# Shaping a minibinder for an archaeal PUA-like domain

The target is the rRNA small subunit methyltransferase F RNA-binding PUA-like domain-containing protein of a Candidatus Woesearchaeota archaeon.

Target sequence: MQTIKFLNAKEVKKIVQELVKQWGFCGSLDYAFLQTEKGNVHVISRDVGNLDLSKMRVNTIGLYFGEFLDDLRLSIEGSQIVGPHATKSVVSLTEPEMRKWMAGEELEKETSCEGFVIVRHGNDFLGCGKVASGGRILNYVPKARRVQSVY

Starting binder: DIIEQIKILLRRLRILYRFYRRVEEEEKDNDGKNSSKVKYAKEEIRFQMEQIIEQIIVLIIILINQ

Co-folded model of the target and the binder:
Amino acid sequence: MQTIKFLNAKEVKKIVQELVKQWGFCGSLDYAFLQTEKGNVHVISRDVGNLDLSKMRVNTIGLYFGEFLDDLRLSIEGSQIVGPHATKSVVSLTEPEMRKWMAGEELEKETSCEGFVIVRHGNDFLGCGKVASGGRILNYVPKARRVQSVY
Amino acid sequence: DIIEQIKILLRRLRILYRFYRRVEEEEKDNDGKNSSKVKYAKEEIRFQMEQIIEQIIVLIIILINQ
Repeated sequence: MQTIKFLNAKEVKKIVQELVKQWGFCGSLDYAFLQTEKGNVHVISRDVGNLDLSKMRVNTIGLYFGEFLDDLRLSIEGSQIVGPHATKSVVSLTEPEMRKWMAGEELEKETSCEGFVIVRHGNDFLGCGKVASGGRILNYVPKARRVQSVY
Repeated sequence: DIIEQIKILLRRLRILYRFYRRVEEEEKDNDGKNSSKVKYAKEEIRFQMEQIIEQIIVLIIILINQ
């Protein structure tokens, strides 16, 4: 069993700074943050955060926000929290592109964005990717949140 | 805010449902070809939706007992 800990204010500030750096995040995050040793980040409402977590699984009462090691990768839930307040590096997908994306595929799509991007289709935020050479966007949606790429 | 958590989970559920419908449409367009891959994808989507529904139910129970 992997241990999980609540992040202190300094650690949360690092995550917020990364959100600003990567996506120009201009909102607020009224959540308790938790992180595993492998870098997985979860958020939980402060209303729920006074419960005894030793008796309840964080995956049941919290949201998987993403993974923070060197760079911050957002899950689909994380991108839905961050995306509405992102001011840069958001890429709109067409319907066919969204289908490929949800199947775990990378996209062939030109963009002026660099680095990590949040992808969206309409009002839905679908996680994040990384812009690569040759007009590609690599699919960085965490494996647990995608429909397996075998499709 | 528990309500905000539930809203985020509901939006993820909607995204999965939209993808499920698109997989079904793709299946019909391909005249059933790749049916094992499509069936596997639909099962995986349904499993993820079920997990989200369980999370929502737990959060609702917590909200009611406040």

All structures and effects described here are computed predictions, not measurements.

## 1. Binder positions 11 and 12

The first mutant changes arginine 11 to lysine and arginine 12 to tyrosine. Arg11 grazes the target, while Arg12 forms a salt bridge with target Glu77 but lies beside the like-charged Arg145.

The pair is predicted to be neutral, so the starting design remains the template. Tyr12 packs against target Ile76 and Glu77 and hydrogen-bonds to Arg145. Relief from repulsion may offset the lost salt bridge.

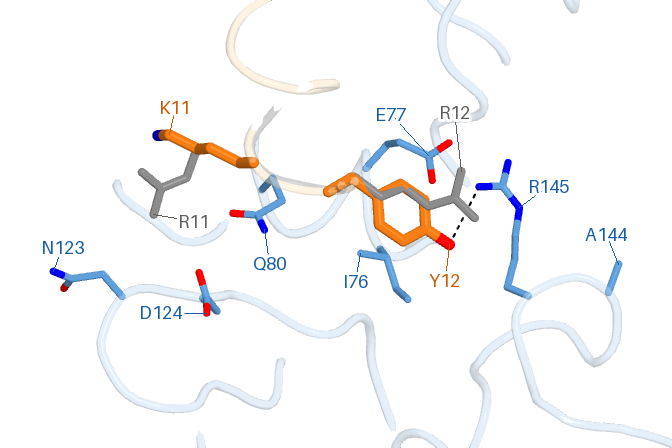
Arginine 12 to tyrosine and arginine 11 to lysine near target Glu77, Gln80 and Arg145, with old side chains gray, new ones orange and target residues blue. The close-ups each come from a single predicted structure, whose polar contacts are dashed; only those that persist from model to model count as bonds in the text.

## 2. Binder positions 38 and 40

Valine 38 to leucine accompanies tyrosine 40 to phenylalanine. Val38 has no lasting target contact, and Tyr40 rests on target Gln148.

Again the predicted effect is neutral, and neither swap is kept. Phe40 only brushes target Ser149, suggesting that the Gln148 contact is dispensable.

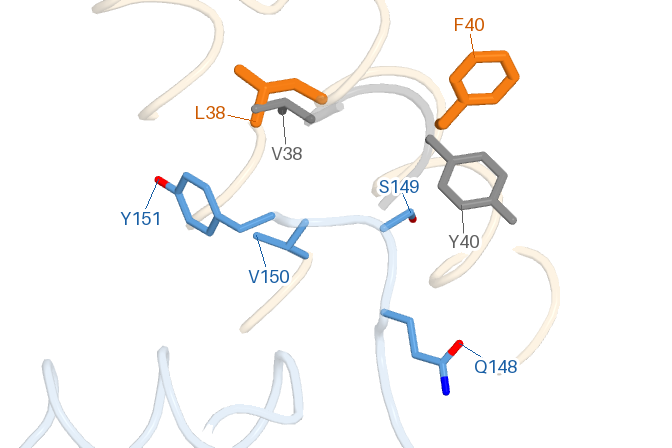
Tyrosine 40 to phenylalanine and valine 38 to leucine beside target Gln148 through Tyr151.

## 3. Binder positions 15 and 58

This mutant changes isoleucine 15 to glycine and valine 58 to serine. Ile15 packs against target Met102, Asp124 and Leu126, and Val58 against Thr60.

The swaps are predicted to be strongly deleterious, leaving no reliable model of the complex. Both remove nonpolar surface, and glycine favors helices poorly, so either packing or folding could suffer.

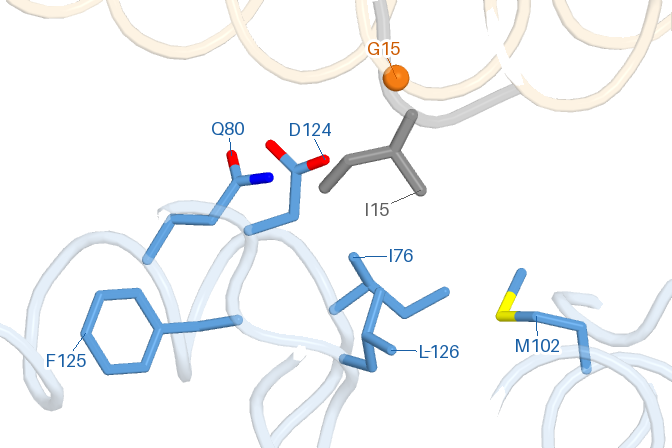
Isoleucine 15 to glycine near target Met102, Asp124 and Leu126.

## 4. Binder positions 5 and 44

Glutamine 5 to methionine is paired with glutamate 44 to histidine. Gln5 lies on target Ile44, Ser45 and Leu63 and hydrogen-bonds to the backbone of Ser45 and Ile61. Glu44 contacts target Val147 and Gln148.

Predicted to be beneficial, this mutant becomes the template. Met5 gives up the hydrogen bonds but extends its packing to target Tyr31 and Gly62, while His44 bonds to the backbone of target Arg146. A flexible nonpolar side chain plausibly suits the largely hydrophobic patch around Met5, although either swap could supply the gain.

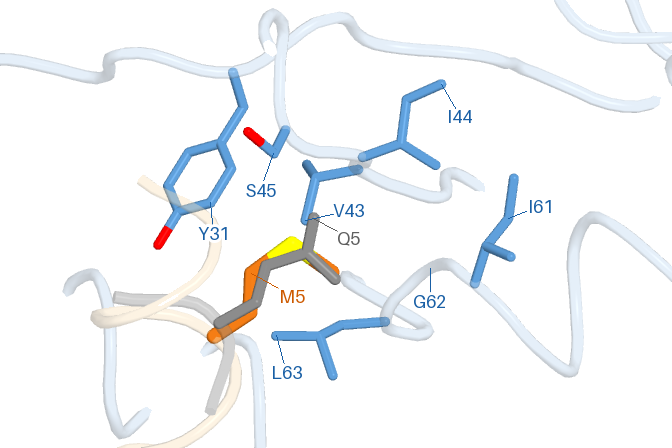
Glutamine 5 to methionine among target Tyr31, Ile44, Ser45 and Leu63.

## 5. Binder positions 1 and 22

Here the swaps are aspartate 1 to glutamate and arginine 22 to histidine. Asp1 skims target Asp30, Ser45 and Asp47, and Arg22 lies against the like-charged target Arg99.

The combination is predicted to be deleterious and is dropped. Glu1 remains peripheral, and His22 hydrogen-bonds to target Arg99 and Tyr151. Binder Asn30, Lys33 and Val38 lose contacts with the target's C-terminal tail, which may contribute.

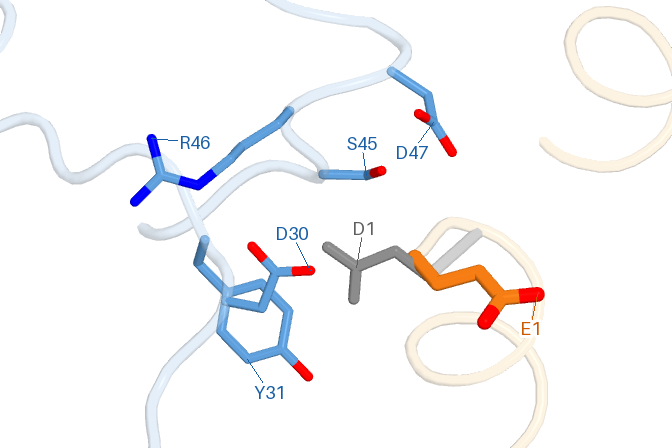
Aspartate 1 to glutamate near target Asp30, Ser45 and Asp47.

## 6. Binder positions 2, 12 and 55

The mutant combines isoleucine 2 to threonine, arginine 12 to tyrosine and glutamine 55 to histidine. Ile2 packs on target Asp47 and Val48, Arg12 pairs with Glu77, and Gln55 bonds to the backbone of Asn59 and Gly62.

With an effect predicted to be neutral, the template stands. Thr2 loses its packing, Tyr12 lies on target Ile76 and Arg145, and His55 preserves both backbone bonds, apparently standing in for glutamine.

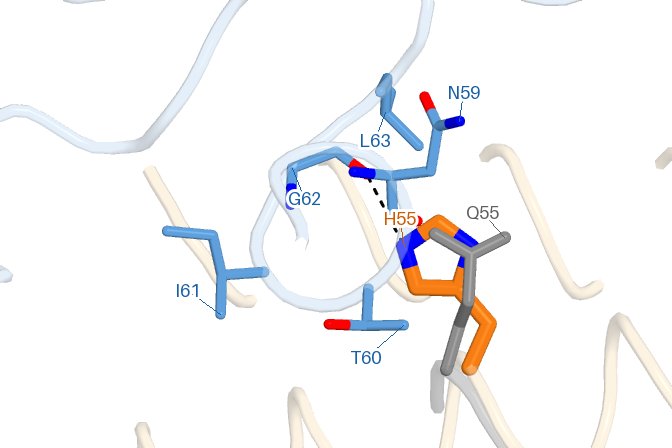
Glutamine 55 to histidine beside target Asn59, Thr60 and Gly62.

## 7. Binder positions 12, 27, 33 and 48

The swaps are arginine 12 to tryptophan, glutamate 27 to methionine, lysine 33 to leucine and glutamine 48 to isoleucine. Arg12 pairs with target Glu77, Glu27 grazes Tyr151, and the backbone of Lys33 bonds to that tyrosine. Gln48 packs on target Arg145 and bonds to the Arg146 backbone.

Together they are predicted to be deleterious. Trp12 reaches target Ile76, Met102 and Arg145, but Met27 and Leu33 have no stable contact and Ile48 scarcely reaches Arg146. The added packing seems unable to repay the lost polar interactions.

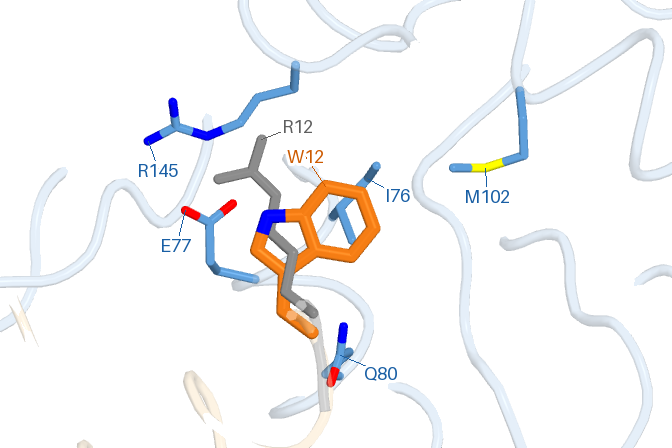
Arginine 12 to tryptophan among target Ile76, Glu77, Met102 and Arg145.

## 8. Binder positions 26, 27, 38 and 48

This mutant carries glutamate 26 to serine, glutamate 27 to lysine, valine 38 to phenylalanine and glutamine 48 to methionine. The first three original residues touch target Tyr151, Glu27 only lightly, while Gln48 engages Arg145 and Arg146.

The set is predicted to be deleterious and is discarded. Packing on Tyr151 fades, and Met48 shifts to target Val147 without the backbone hydrogen bond. Either loss could matter.

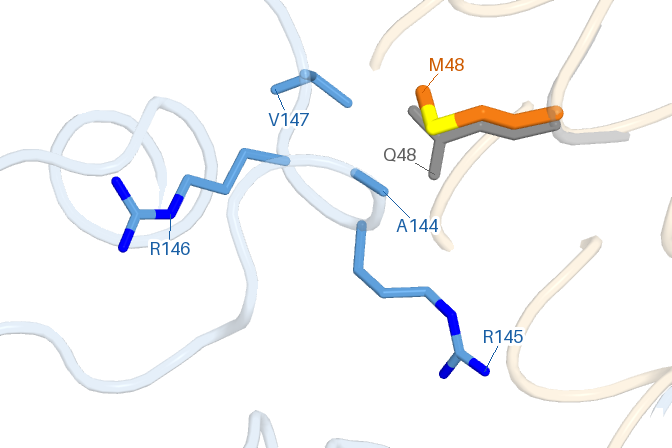
Glutamine 48 to methionine beside target Arg145, Arg146 and Val147.

## 9. Binder positions 1, 30 and 52

Aspartate 1 to glutamine joins asparagine 30 to alanine and isoleucine 52 to proline. Asp1 is marginal, Asn30 packs on target Tyr151, and Ile52 has no persistent target partner.

The outcome is predicted to be neutral, and the template is unchanged. Gln1 hydrogen-bonds to target Asp30 and the Arg46 backbone, whereas several tail contacts disappear. Gains and losses may cancel, masking any strain from proline in the helix.

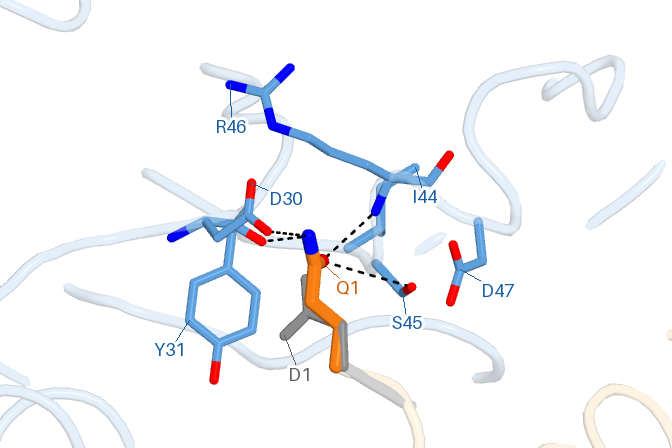
Aspartate 1 to glutamine near target Asp30, Ser45 and Arg46.

## 10. Binder positions 16, 19, 26 and 55

The swaps are leucine 16 to methionine, phenylalanine 19 to leucine, glutamate 26 to lysine and glutamine 55 to phenylalanine. Leu16 brushes target Val147, and Phe19 packs on Met98, Arg99, Met102 and Val147. Glu26 rests on target Tyr151, and Gln55 bonds to the target backbone.

This mutant is predicted to be strongly deleterious, with no dependable bound arrangement. Phenylalanine cannot make the side-chain hydrogen bonds of Gln55, which is one possible cause among several.

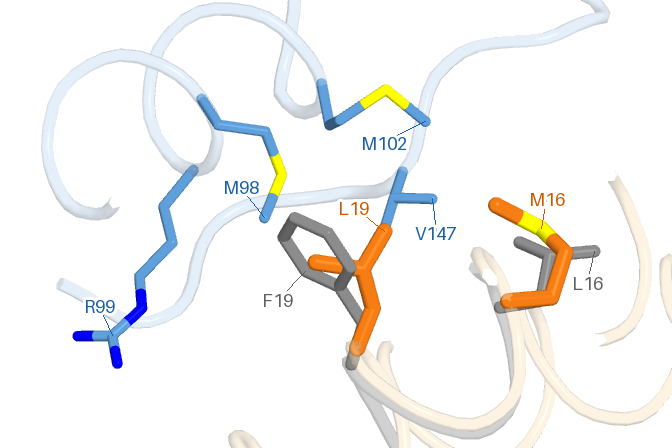
Phenylalanine 19 to leucine and leucine 16 to methionine near target Met98, Met102 and Val147.

## 11. Binder positions 19, 45, 59 and 66

Phenylalanine 19 to leucine returns with isoleucine 45 to leucine, leucine 59 to phenylalanine and glutamine 66 to arginine. Phe19 covers the patch around target Met102, while the others contact Val147, Ile61 and Asp47, respectively.

The predicted effect is deleterious, so none is adopted. Leu19 and Leu45 keep their hydrophobic partners, Phe59 adds target Gly62 and Leu63, and Arg66 forms a salt bridge with target Asp47. Some contacts slip elsewhere, but no clear explanation emerges.

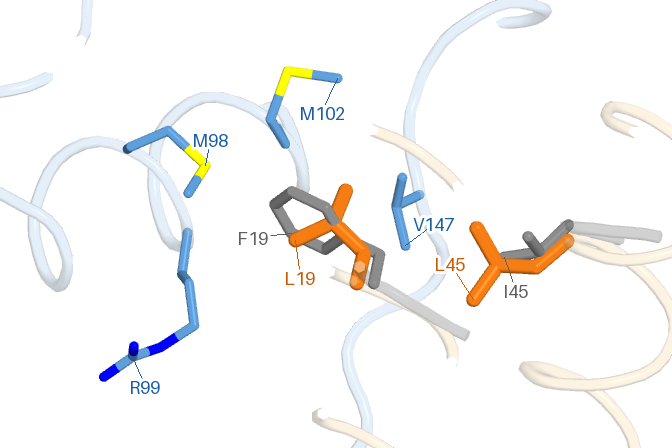
Phenylalanine 19 to leucine and isoleucine 45 to leucine near target Met102 and Val147.

## 12. Binder positions 12, 34 and 47

This mutant changes arginine 12 to aspartate, asparagine 34 to arginine and phenylalanine 47 to glycine. Arg12 sits between target Glu77 and Arg145, Asn34 grazes the tail, and Phe47 has no steady target contact.

The trio is predicted to be beneficial and becomes the template. Asp12 forms a salt bridge with target Arg145 and a hydrogen bond with Gln80, despite the nearby negative Glu77. Since Arg34 and Gly47 make no lasting target contact, charge reversal is the likeliest explanation, though it is not tested alone.

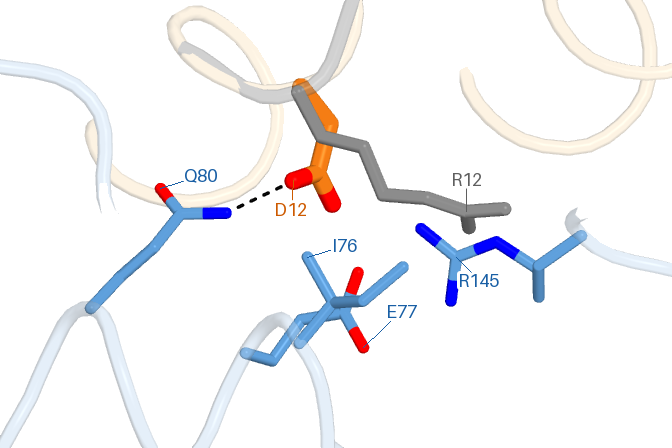
Arginine 12 to aspartate among target Glu77, Gln80 and Arg145.

## 13. Binder positions 19 and 22

Phenylalanine 19 to leucine now accompanies arginine 22 to histidine. Phe19 occupies the Met102 patch of the target, and Arg22 pairs with target Glu95 while crowding Arg99.

These swaps are predicted to be neutral and are set aside. Leu19 retains target Met98, Met102 and Val147, so an aromatic ring appears unnecessary. His22 hydrogen-bonds to Glu95, giving up both a salt bridge and a repulsion.

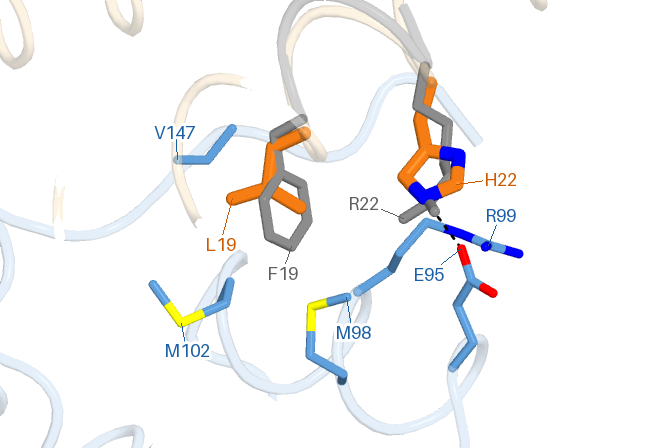
Phenylalanine 19 to leucine and arginine 22 to histidine near target Glu95, Arg99 and Met102.

## 14. Binder positions 2 and 4

The swaps are isoleucine 2 to leucine and glutamate 4 to phenylalanine. Ile2 packs on target Ser45 and Val48, and Glu4 just reaches Tyr31.

The mutant is predicted to be neutral, leaving the template in place. Leu2 gains a backbone hydrogen bond to Ser45 but loses Val48, and Phe4 packs on Tyr31. Extra contact at this edge seems to count for little.

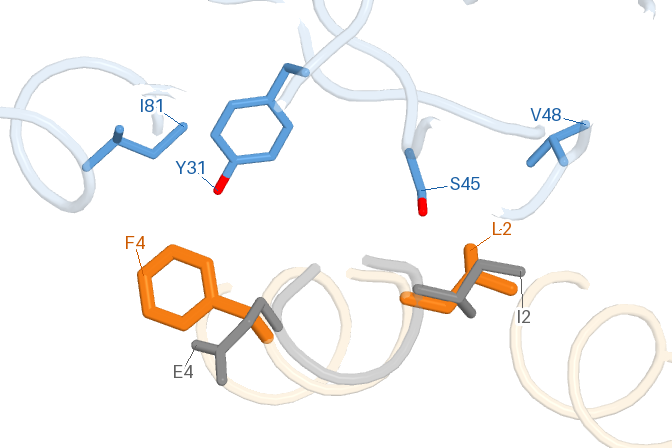
Isoleucine 2 to leucine and glutamate 4 to phenylalanine near target Tyr31, Ser45 and Val48.

## 15. Binder positions 12 and 48

Aspartate 12 to tyrosine comes with glutamine 48 to arginine. Asp12 engages target Arg145 and Gln80, and Gln48 contacts Arg145 and the Arg146 backbone.

This pairing is predicted to be deleterious. Tyr12 packs on target Ile76, Glu77 and Arg145, while Arg48 forms a salt bridge with Glu77 but loses the backbone bond. Arg145 again faces a positive neighbor instead of an acidic one, a plausible penalty.

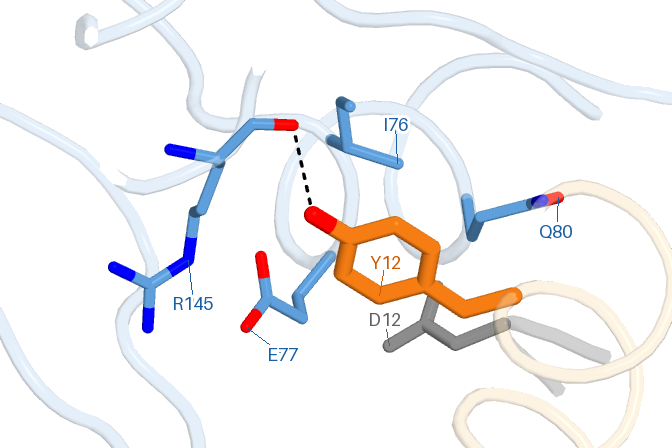
Aspartate 12 to tyrosine among target Ile76, Glu77, Gln80 and Arg145.

## 16. Binder positions 14 and 62

This mutant changes arginine 14 to methionine and isoleucine 62 to glycine. Arg14 forms a salt bridge with target Asp124, and Ile62 packs on target Ile61.

The result is predicted to be strongly deleterious, and no trustworthy complex emerges. Losing the charge pair, losing the packing or weakening the helix with glycine could each be responsible.

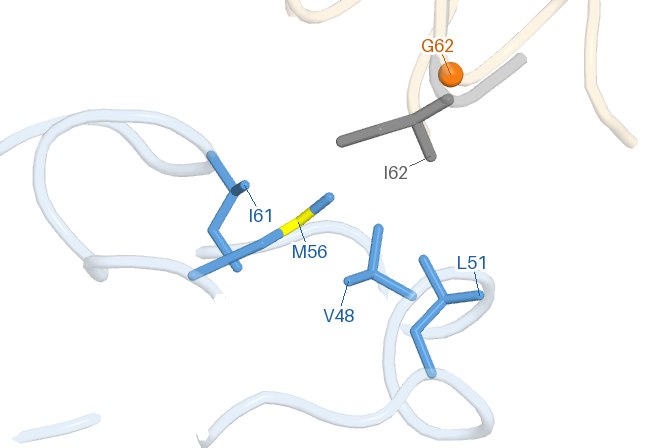
Isoleucine 62 to glycine, overlaid on the template's pose, near target Val48, Leu51, Met56 and Ile61.

## 17. Binder positions 1, 2, 19 and 22

Aspartate 1 to serine joins isoleucine 2 to leucine, phenylalanine 19 to leucine and arginine 22 to histidine. Asp1 bonds through its backbone to target Ser45 but sits near the like-charged Asp47. Ile2 packs on target Ser45 and Val48, Phe19 on the Met102 patch, and Arg22 between Glu95 and Arg99.

The four are predicted to be beneficial and enter the template. Leu2 makes backbone hydrogen bonds to Ser45 and Asp47, Leu19 keeps the hydrophobic contacts, and His22 bonds to Arg99. Three of these swaps have appeared in neutral mutants, so removing the charge at position 1 may help, perhaps only in this combination.

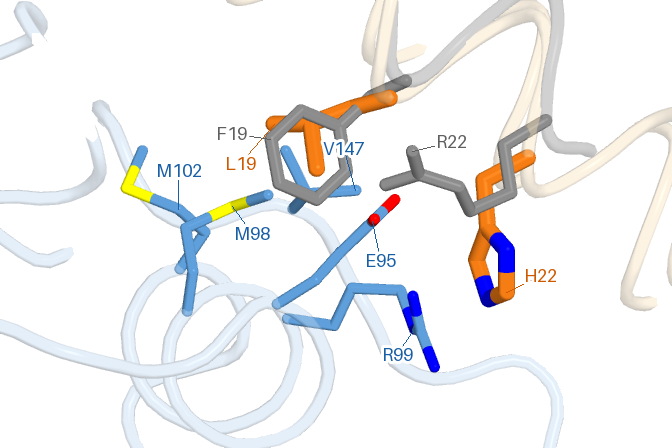
Phenylalanine 19 to leucine and arginine 22 to histidine beside target Met98, Arg99 and Met102.

## 18. Binder positions 26, 41 and 48

The swaps are glutamate 26 to aspartate, alanine 41 to leucine and glutamine 48 to asparagine. Glu26 and Ala41 skim the target's tail, while Gln48 holds Arg145 and the Arg146 backbone.

They are predicted to be deleterious and are not retained. Leu41 packs on target Val147, but Asp26 loses touch and Asn48 only grazes target Ala144. Asparagine keeps the amide yet is probably too short to reach glutamine's partners.

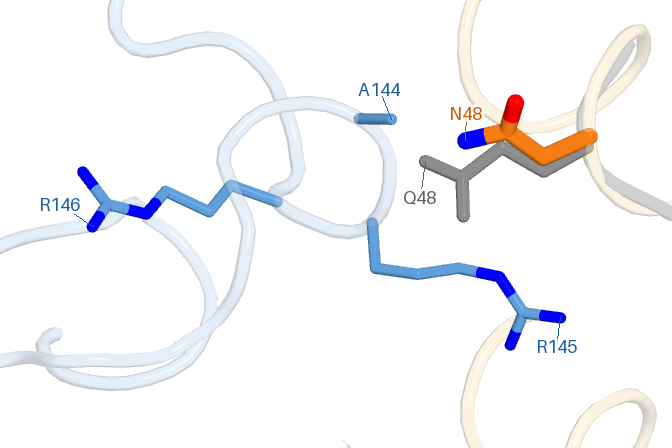
Glutamine 48 to asparagine near target Ala144, Arg145 and Arg146.

## 19. Binder positions 8 and 52

Isoleucine 8 to valine is paired with isoleucine 52 to phenylalanine. Ile8 packs on target Leu63, Glu77, Gln80 and Ile81, whereas Ile52 has no stable target contact.

This mutant is predicted to be strongly beneficial and becomes the template. Val8 keeps every partner except Ile81, and Phe52 packs on target Arg145. Binder Arg18 also gains contacts with target Glu95, Met98 and His121. An aromatic ring suits arginine's flat, charged group, and the smaller valine may let the helix settle, but their contributions cannot be separated.

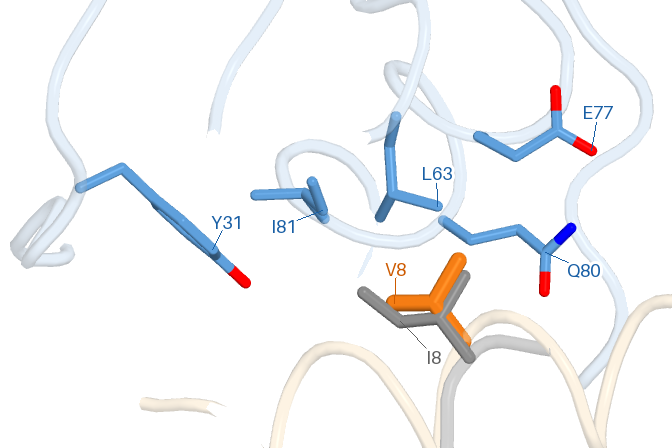
Isoleucine 8 to valine among target Leu63, Glu77, Gln80 and Ile81.

## What the predictions favor

The last mutant, which accumulates the swaps of mutants 4, 12, 17 and 19, is the best design. Its modelled interface is confident, and it is predicted to be far better than the start.

Final binder: SLIEMIKVLLRDLRILYRLYRHVEEEEKDNDGKRSSKVKYAKEHIRGQMEQFIEQIIVLIIILINQ

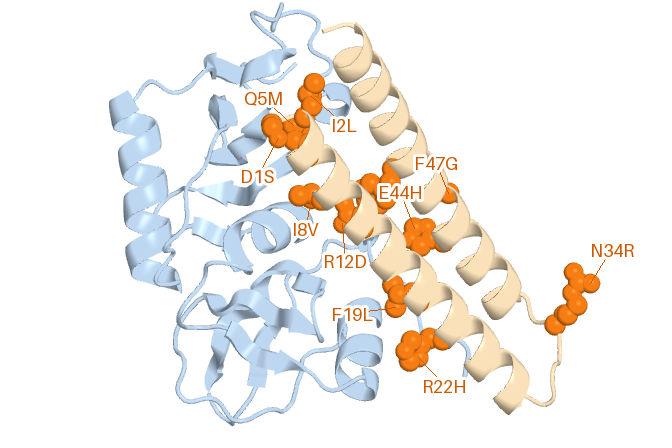
The final complex, with the target pale blue, the binder pale orange and side chains that differ from the start as orange spheres.

The predictions favor nonpolar side chains on the target's hydrophobic patches. Binder Met5, Val8 and Leu9 cover target Leu63 and its neighbors, Ile15 and Leu19 cover Leu126, Met102 and Val147, and Val58 and Leu59 meet Thr60 and Ile61.

Around target Arg145, they favor an acid at binder position 12, glutamine at 48 and an aromatic ring at 52. Binder Arg14 and Arg18 complement target Asp124 and Glu95. His44 and Gln55 hydrogen-bond to the target backbone, with histidine also tolerated at 55.

Because every mutant combines swaps, the cautions are inferences. The predictions discourage glycine at binder positions 15 and 62, loss of the charge at 14, a side chain unable to hydrogen-bond at 55 and positive charge beside target Arg145. Every mutant that replaces binder Gln48 is predicted to be deleterious, while added peripheral contacts offer no assured gain.